The target is a dinitrogenase iron-molybdenum cofactor biosynthesis domain-containing protein from Thermohalobacteraceae, or possibly one domain of it. Its binding site combines a helical surface, partly hydrophobic and edged with glutamates, with loops rich in glycine and alanine.

Target sequence: MKICFTSTGETMESKLDPRFGRCKYFIIYDTETKEHKTVENSGAISAHGAGVSAAQQVEEAGVDVVITGKLGPNAMNILSAANINGFSGNQVSLEENLKLYEEGKLEKITKPGKAHHGM

The starting design is a 67-residue minibinder with three helices: PSAQERRDFRERREQYIRVLRRLIAQGGSEEGTRIAEREIREAEAGGEVDDDRLTPEEREALNRERQ

The two are predicted to dock like this:
């Protein structure tokens, strides 16, 4: 399966970028081969629609899981429609987030955007 | 809203609908198709809720971060 991390840098040692649409890099890790690809986010500096652009890029890459910080409502809807599961990562390295994901310790993102806890 | 803001909203809505229609055409799951159809219907009715617009200053700052 393929996991997409939003990353501040080009390697698995980089810190997670919590911005999904505005992240600097996507790093796509293949759990079967244990190899990764680094992709610069082409939509990061667009005036608008960065979340939709990011979700489209991730879907086109054939990703099964996204590990990021926050998802906007439109990005969340696209990922859900494409059967891509999002998880909330921690502000640590991608390697560390991968370990936490594999241990089932990352929270699945089930609500879009900046939902407040006053539910 | 300004004329530019109205154009930006339209472009964002059109991009969103275009991506969702492509997902439907690809023949994903029944649930994924229902989500996409619902969201297209809501977006065509003017229900845009996500605004990730940058000011020129914010865009310039983000661009410098990437250098």
């Amino acid at each position: 399966m393929k996991i997409c991390f939003t990353s501040t840098g080009e390697t698995m040692e980089s810190k997670l970028d919590p911005r999904f649409g505005r992240c600097k890099y996507f790093i796509i890790y293949d759990t079967e081969t244990k190899e990764h690809k680094t992709v610069e986010n082409s939509g990061a500096i667009s005036a608008h629609g960065a979340g939709v652009s990011a979700a489209q890029q991730v879907e086109e890459a054939g990703v099964d899981v996204v590990i990021t910080g926050k998802l906007g409502p439109n990005a969340m809807n696209i990922l859900s429609a494409a059967n891509i599961n999002g998880f909330s990562g921690n502000q640590v390295s991608l390697e560390e987030n991968l370990k936490l994901y594999e241990e089932g310790k990352l929270e699945k993102i089930t609500k879009p955007g900046k939902a407040h806890h006053g539910m | 809203p300004s004329a530019q803001e109205r154009r930006d909203f339209r472009e964002r809505r059109e991009q969103y609908i275009r991506v969702l229609r492509r997902l439907i055409a690809q023949g994903g799951s029944e649930e994924g198709t229902r989500i996409a159809e619902r969201e297209i219907r809501e977006a065509e009715a003017g229900g845009e809720v996500d605004d990730d617009r940058l000011t020129p200053e914010e865009r310039e700052a983000l661009n410098r971060e990437r250098q």

All structures and binding effects here are computed, and none has been measured. Each mutant changes the binder, beginning from the current lead, the best design up to that point.

The first change is Glu48→Phe, at a loop residue that only grazes target Asn74. With it in place, predicted binding is much stronger than for the starting design, making this the current lead. The ring rests against Asn74, and binder Val49 and Asp51 gain hydrogen bonds to the same residue, suggesting that phenylalanine helps seat the whole loop.

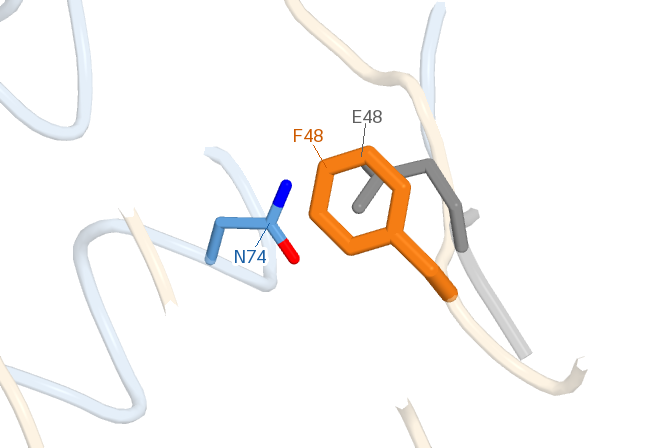
Glu48→Phe beside target Asn74, with the old side chain gray, the new one orange and the target blue. Each close-up shows one of several predicted models, with close polar atoms joined by dashes; a bond that most other predictions lack is treated as absent in the text.

Leu23→Thr + Phe48→Thr + Glu65→Phe alters a leucine lying against target Glu59, Ala81 and Ala82, the ring on Asn74, and a glutamate brushing Ile45. Predicted affinity falls sharply. No reliable bound structure emerges, so lost hydrophobic packing is only a possible cause.

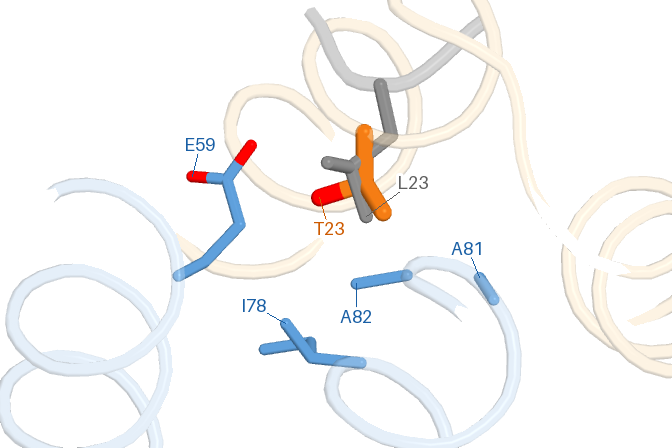
Leu23→Thr with target Glu59, Ile78, Ala81 and Ala82.

In Glu11→Asp + Arg12→Lys + Ala36→Leu, the original residues respectively hydrogen-bond to target His48, lean on His48 and Gly49, and skim Ala81. This mutant is expected to grip far more loosely than the current lead. Lys12 keeps its contacts and Leu36 meets Ala81, but Asp11 loses His48, perhaps for lack of reach, and binder Ile35 leaves target Ala81.

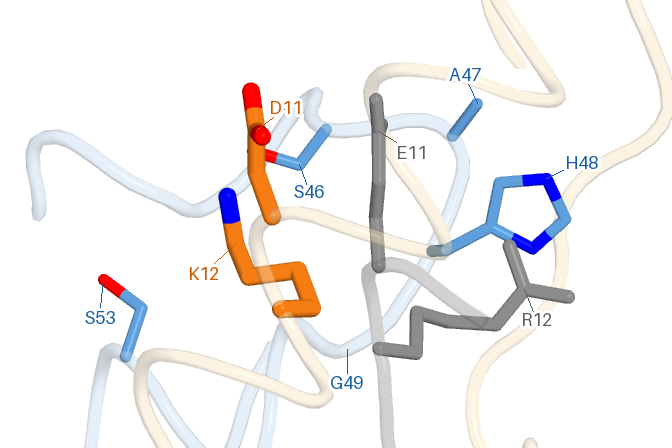
Arg12→Lys + Glu11→Asp near target Ala47, His48 and Gly49.

Tyr16→Trp replaces a ring that sits against target Val52, Asn74, Asn77 and Ile78 and hydrogen-bonds to Asn77. The computed result is a large loss of binding. The mutant cannot be placed reliably, but tryptophan is bulkier and lacks the hydroxyl, so it probably fits this spot poorly.

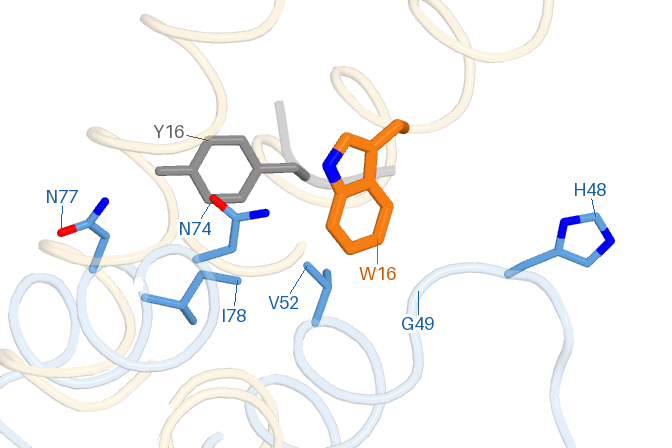
Tyr16→Trp, laid onto the earlier design's pose, among target Val52, Asn74, Asn77 and Ile78.

Next comes Val19→Leu + Asp52→Met + Arg59→Leu. Val19 touches target Gln56 and Ile78, Asp52 pairs with target Arg22 and hydrogen-bonds to the Gly49–Gly51 backbone, and Arg59 grazes Ala47. Modelled binding is weaker than for the current lead. All three new side chains pack against the target, but methionine cannot reproduce the carboxylate's bonds, a plausible cost.

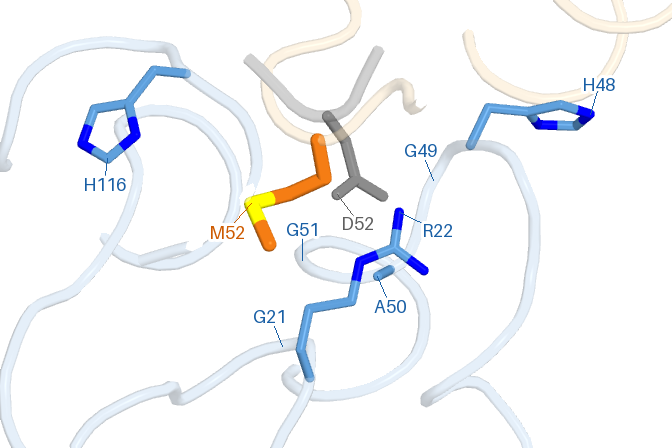
Asp52→Met beside target Arg22, Gly49, Ala50 and Gly51.

Gly32→Lys adds a side chain where the second helix just meets target Ser80 and Ala81. Predicted affinity drops steeply. Lysine hydrogen-bonds to target Asn83, yet binder Ile35 loses Ser80 and Ala81, as though the added bulk props the surfaces apart.

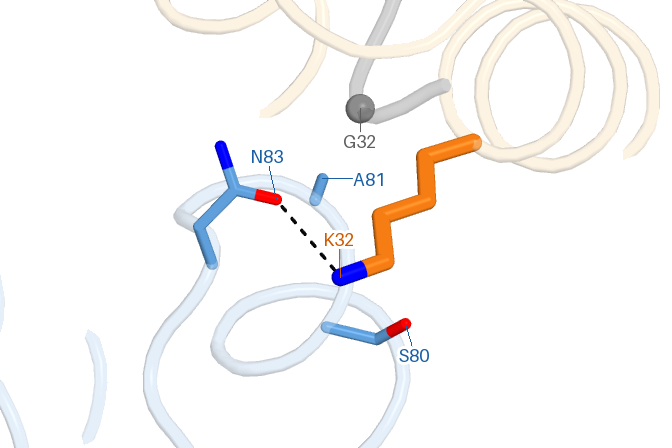
Gly32→Lys with target Ser80, Ala81 and Asn83.

Arg22→Leu + Asp51→Asn + Arg53→Ala removes three charges. Binder Arg22 forms salt bridges with target Glu59 and Glu60, Asp51 hydrogen-bonds to target Asn74, and Arg53 has no lasting partner. The expected grip is looser. Leu22 and Asn51 make only glancing contact and Ala53 none, so the charges at the first two positions may matter.

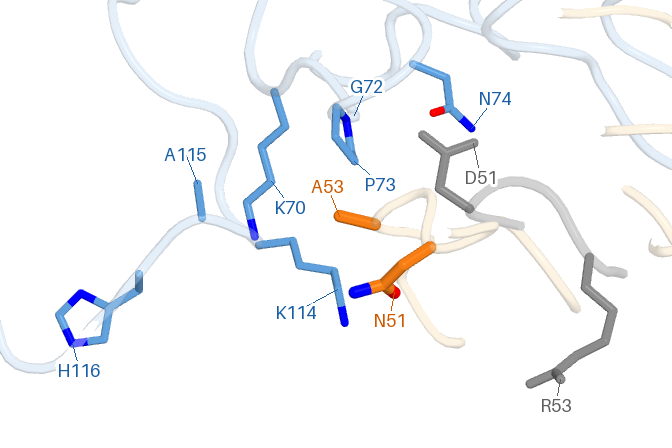
Asp51→Asn + Arg53→Ala near target Pro73, Asn74 and His116.

Gln26→His + Ile35→His + Asp51→Tyr involves a hydrogen bond to target Glu59, packing against Ser80 and Ala81, and the bonds to Asn74. The prediction is a large loss. The binder shifts, His26 scarcely reaches Glu59, His35 keeps only Ala81, and Tyr51 only Pro73. The rings seem unable to make up for the missing hydrogen bonds.

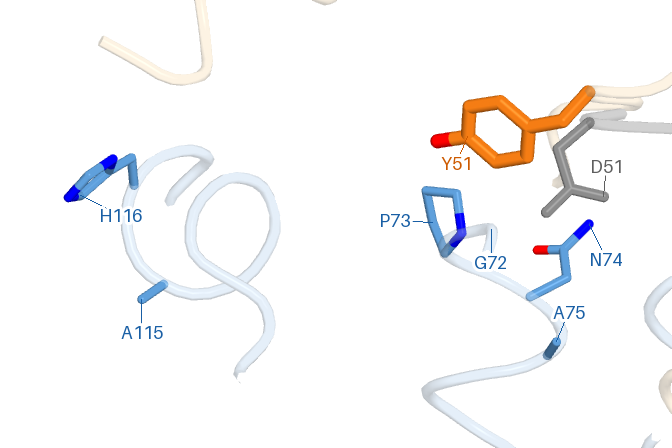
Asp51→Tyr beside target Pro73, Asn74 and Ala115.

Val19→Leu + Arg22→His + Phe48→Val revisits the contacts with target Gln56 and Ile78, the glutamate pair, and Asn74. With these changes, computed binding is much weaker. Leu19 holds its partners, but His22 forms no salt bridges and Val48 hardly reaches Asn74. Either shortfall could contribute.

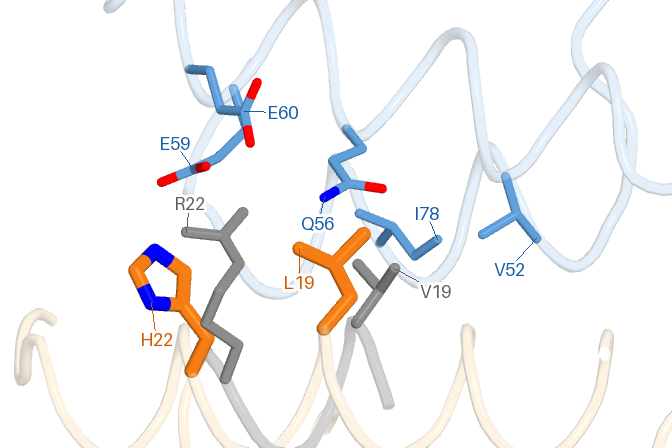
Val19→Leu + Arg22→His facing target Gln56, Glu59, Glu60 and Ile78.

In Glu5→Asp + Arg12→Ala + Arg53→Pro, only Arg12 begins with steady contacts, to target His48 and Gly49. Predicted affinity goes up, and all three changes join the current lead. The binder repositions, with Asp5 hydrogen-bonding to His48, Phe9 and Ala12 resting against it, and Pro53 meeting target His116. Surrounding His48 may help, as may a loop stiffened by proline.

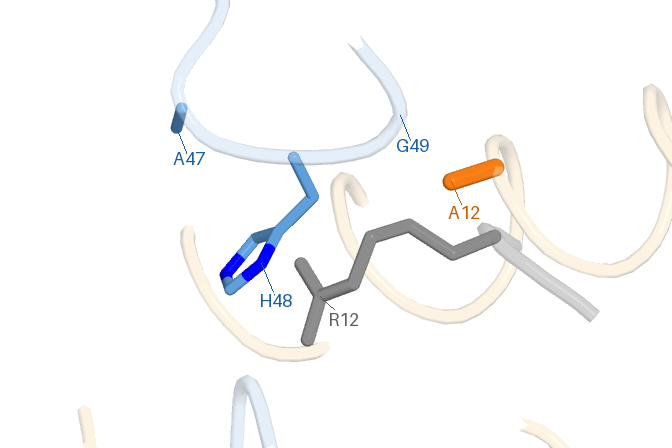
Arg12→Ala beside target Ala47, His48 and Gly49.

Val19→Thr + Glu39→Ala + Asp50→Glu changes the valine on target Gln56 and Ile78, a glutamate hydrogen-bonded to Asn77, and an aspartate bonded to His48, Gly49 and His116. The mutant is expected to grip about as tightly as the current lead, which stays. Contacts with Ile78, Asn77, His48 and Gly49 survive, so the hydrogen bonds that disappear may be dispensable.

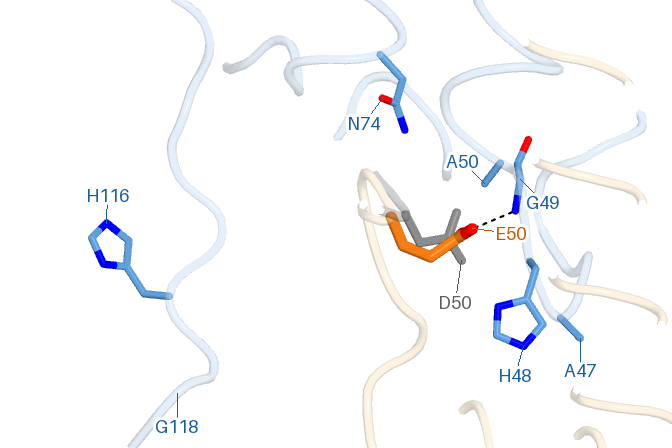
Asp50→Glu with target His48, Gly49 and His116.

Arg13→Met swaps a first-helix residue with no regular target partner. Computed binding is essentially unchanged, and the lead keeps arginine. Methionine finds no partner either, which probably explains the indifference.

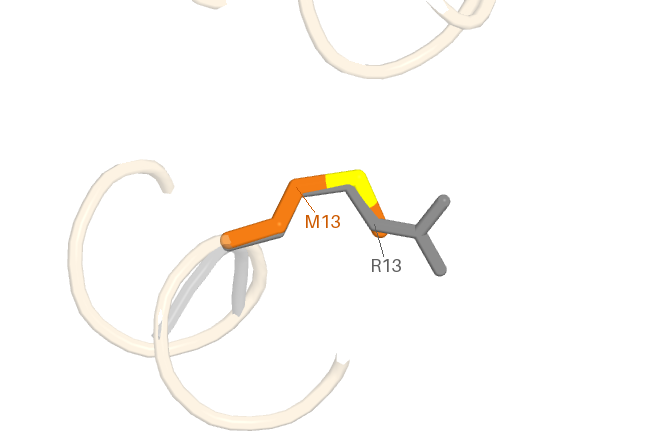
Arg13→Met, with no target residue near enough to draw.

In Gln15→Ile + Thr55→Gln + Glu58→Pro, Gln15 touches target Val52 and hydrogen-bonds to Gln56, while Thr55 brushes target Arg19 and Glu58 forms a salt bridge with it. Predicted binding is much weaker. Of those contacts, only the one with Val52 remains. Lost polar bonds could be responsible, and proline may also disturb the third helix.

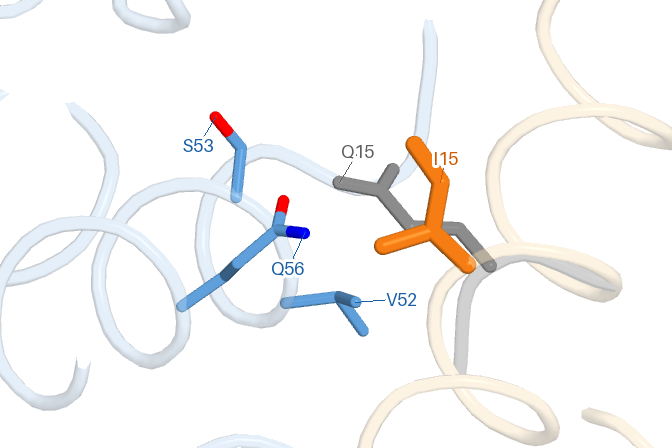
Gln15→Ile near target Val52, Ser53 and Gln56.

Asp8→Glu + Gly28→Ile + Glu65→Arg changes an aspartate lying on target Ala47 and His48, plus two residues without steady contacts. Modelled affinity rises, and this mutant becomes the current lead. Ile28 settles against target Ala81, while Glu8 and Arg65 only skim the target. The hydrophobic contact is an attractive explanation, though it is not tested alone.

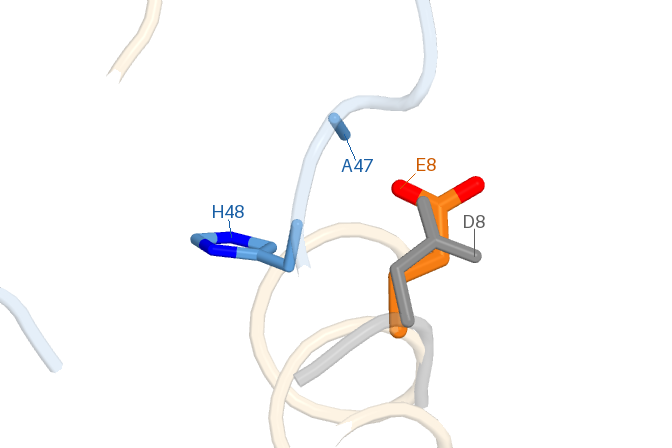
Asp8→Glu beside target Ala47 and His48.

Ile28→Met + Asp52→Gln + Leu62→Met alters the contact with target Ala81, hydrogen bonds to target Gly21 and Arg22, and packing against Ala47. The expected grip is far looser. Both methionines keep their partners, but Gln52 makes only faint contact, hinting that this position needs a short, charged side chain.

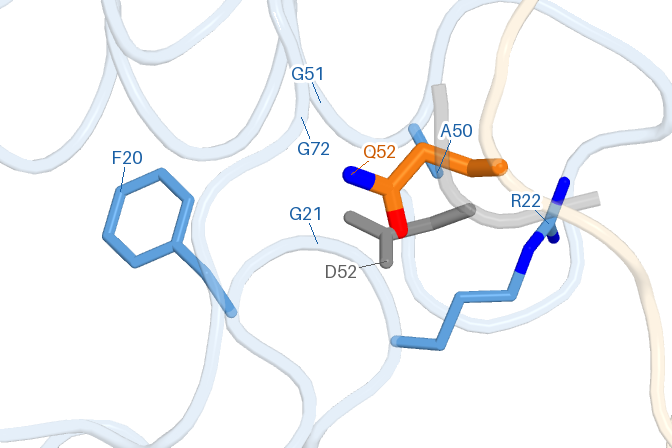
Asp52→Gln among target Gly21, Arg22, Ala50 and Gly51.

Asp51→Arg + Leu54→His + Leu62→Val replaces an aspartate bonded to the backbone of target Asn74 and Ala75, and leucines on target Arg22 and Ala47. The computed outcome is a large loss. His54 and Val62 add contacts, but Arg51 loses the hydrogen bonds. Aspartate probably suits the exposed amides at the start of this target helix, where positive charge is unfavorable.

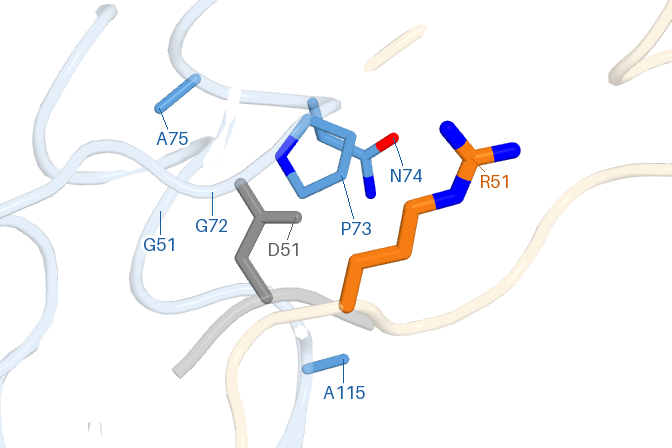
Asp51→Arg with target Pro73, Asn74 and Ala75.

In Asp50→Glu + Pro53→Val + Leu54→Glu, Asp50 bonds to target His48 and Gly49, Pro53 now only grazes the target, and Leu54 rests on target Arg22. Predicted binding is much weaker. Glu50 keeps the Gly49 bond, Val53 skims His116, and Glu54 loses contact. Since Glu50 was tolerated in an earlier combination, the other two changes are likelier causes.

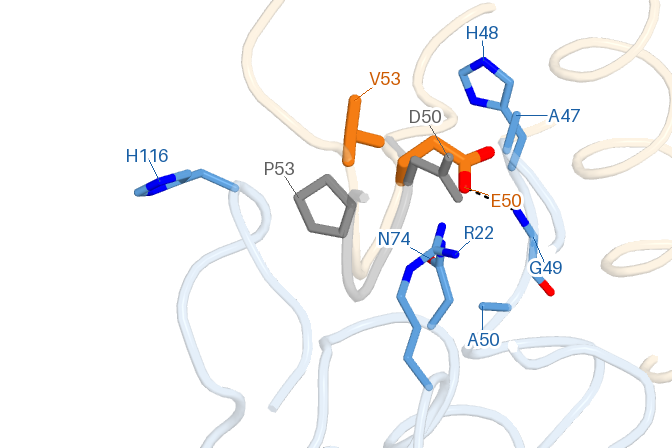
Asp50→Glu + Pro53→Val near target Arg22, His48, Gly49 and His116.

Val19→Trp enlarges the residue against target Gln56 and Ile78. Computed affinity goes down. Tryptophan also reaches target Glu59 and Glu60, but binder Leu20 loses Ile78 and binder Arg22 loses its bridge to Glu59, suggesting that the ring crowds its neighbors.

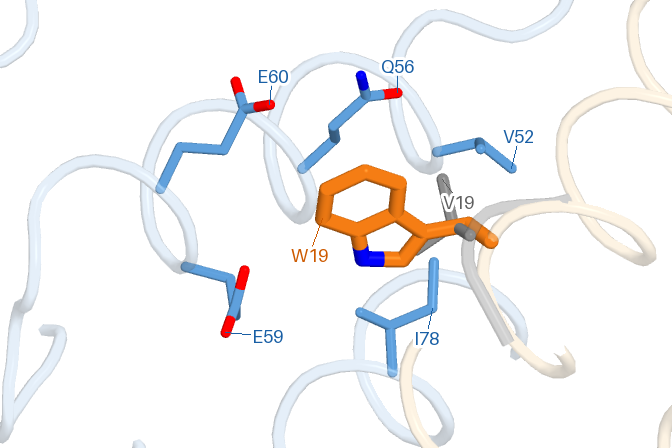
Val19→Trp facing target Gln56, Glu59, Glu60 and Ile78.

The best design overall carries Glu5→Asp + Asp8→Glu + Arg12→Ala + Gly28→Ile + Glu48→Phe + Arg53→Pro + Glu65→Arg. Its interface is confidently modelled, and it is predicted to bind far better than the start.

Final sequence: PSAQDRREFREAREQYIRVLRRLIAQGISEEGTRIAEREIREAEAGGFVDDDPLTPEEREALNRRRQ

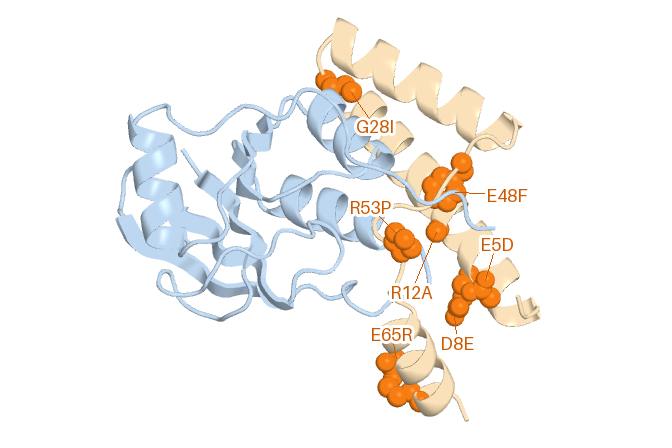
The final complex, with the target pale blue, the binder pale orange and side chains that differ from the start as orange spheres.

Against the target's helices, the predictions favor binder Tyr16 across Val52, Asn74, Asn77 and Ile78, a compact side chain at binder position 19, and binder Arg22 opposite the two glutamates. Binder Gln15 supplies a hydrogen bond, while Leu23, Ile28 and Ile35 provide hydrophobic packing. Extra bulk at positions 16, 19 and 32 is best avoided.

In the binder's loop, they favor Phe48 against target Asn74, the only gain traced to a single change, and aspartates at 51 and 52 that bond to the target's backbone. Support for those aspartates comes from combined changes, as it does for Pro53, Leu54, the acidic Glu58 opposite target Arg19, and the binder's Asp5, Phe9 and Ala12 cluster around target His48. Across the series, new contacts rarely improve predicted binding when they come at the expense of the loop's backbone-binding aspartates or the close fit between helices.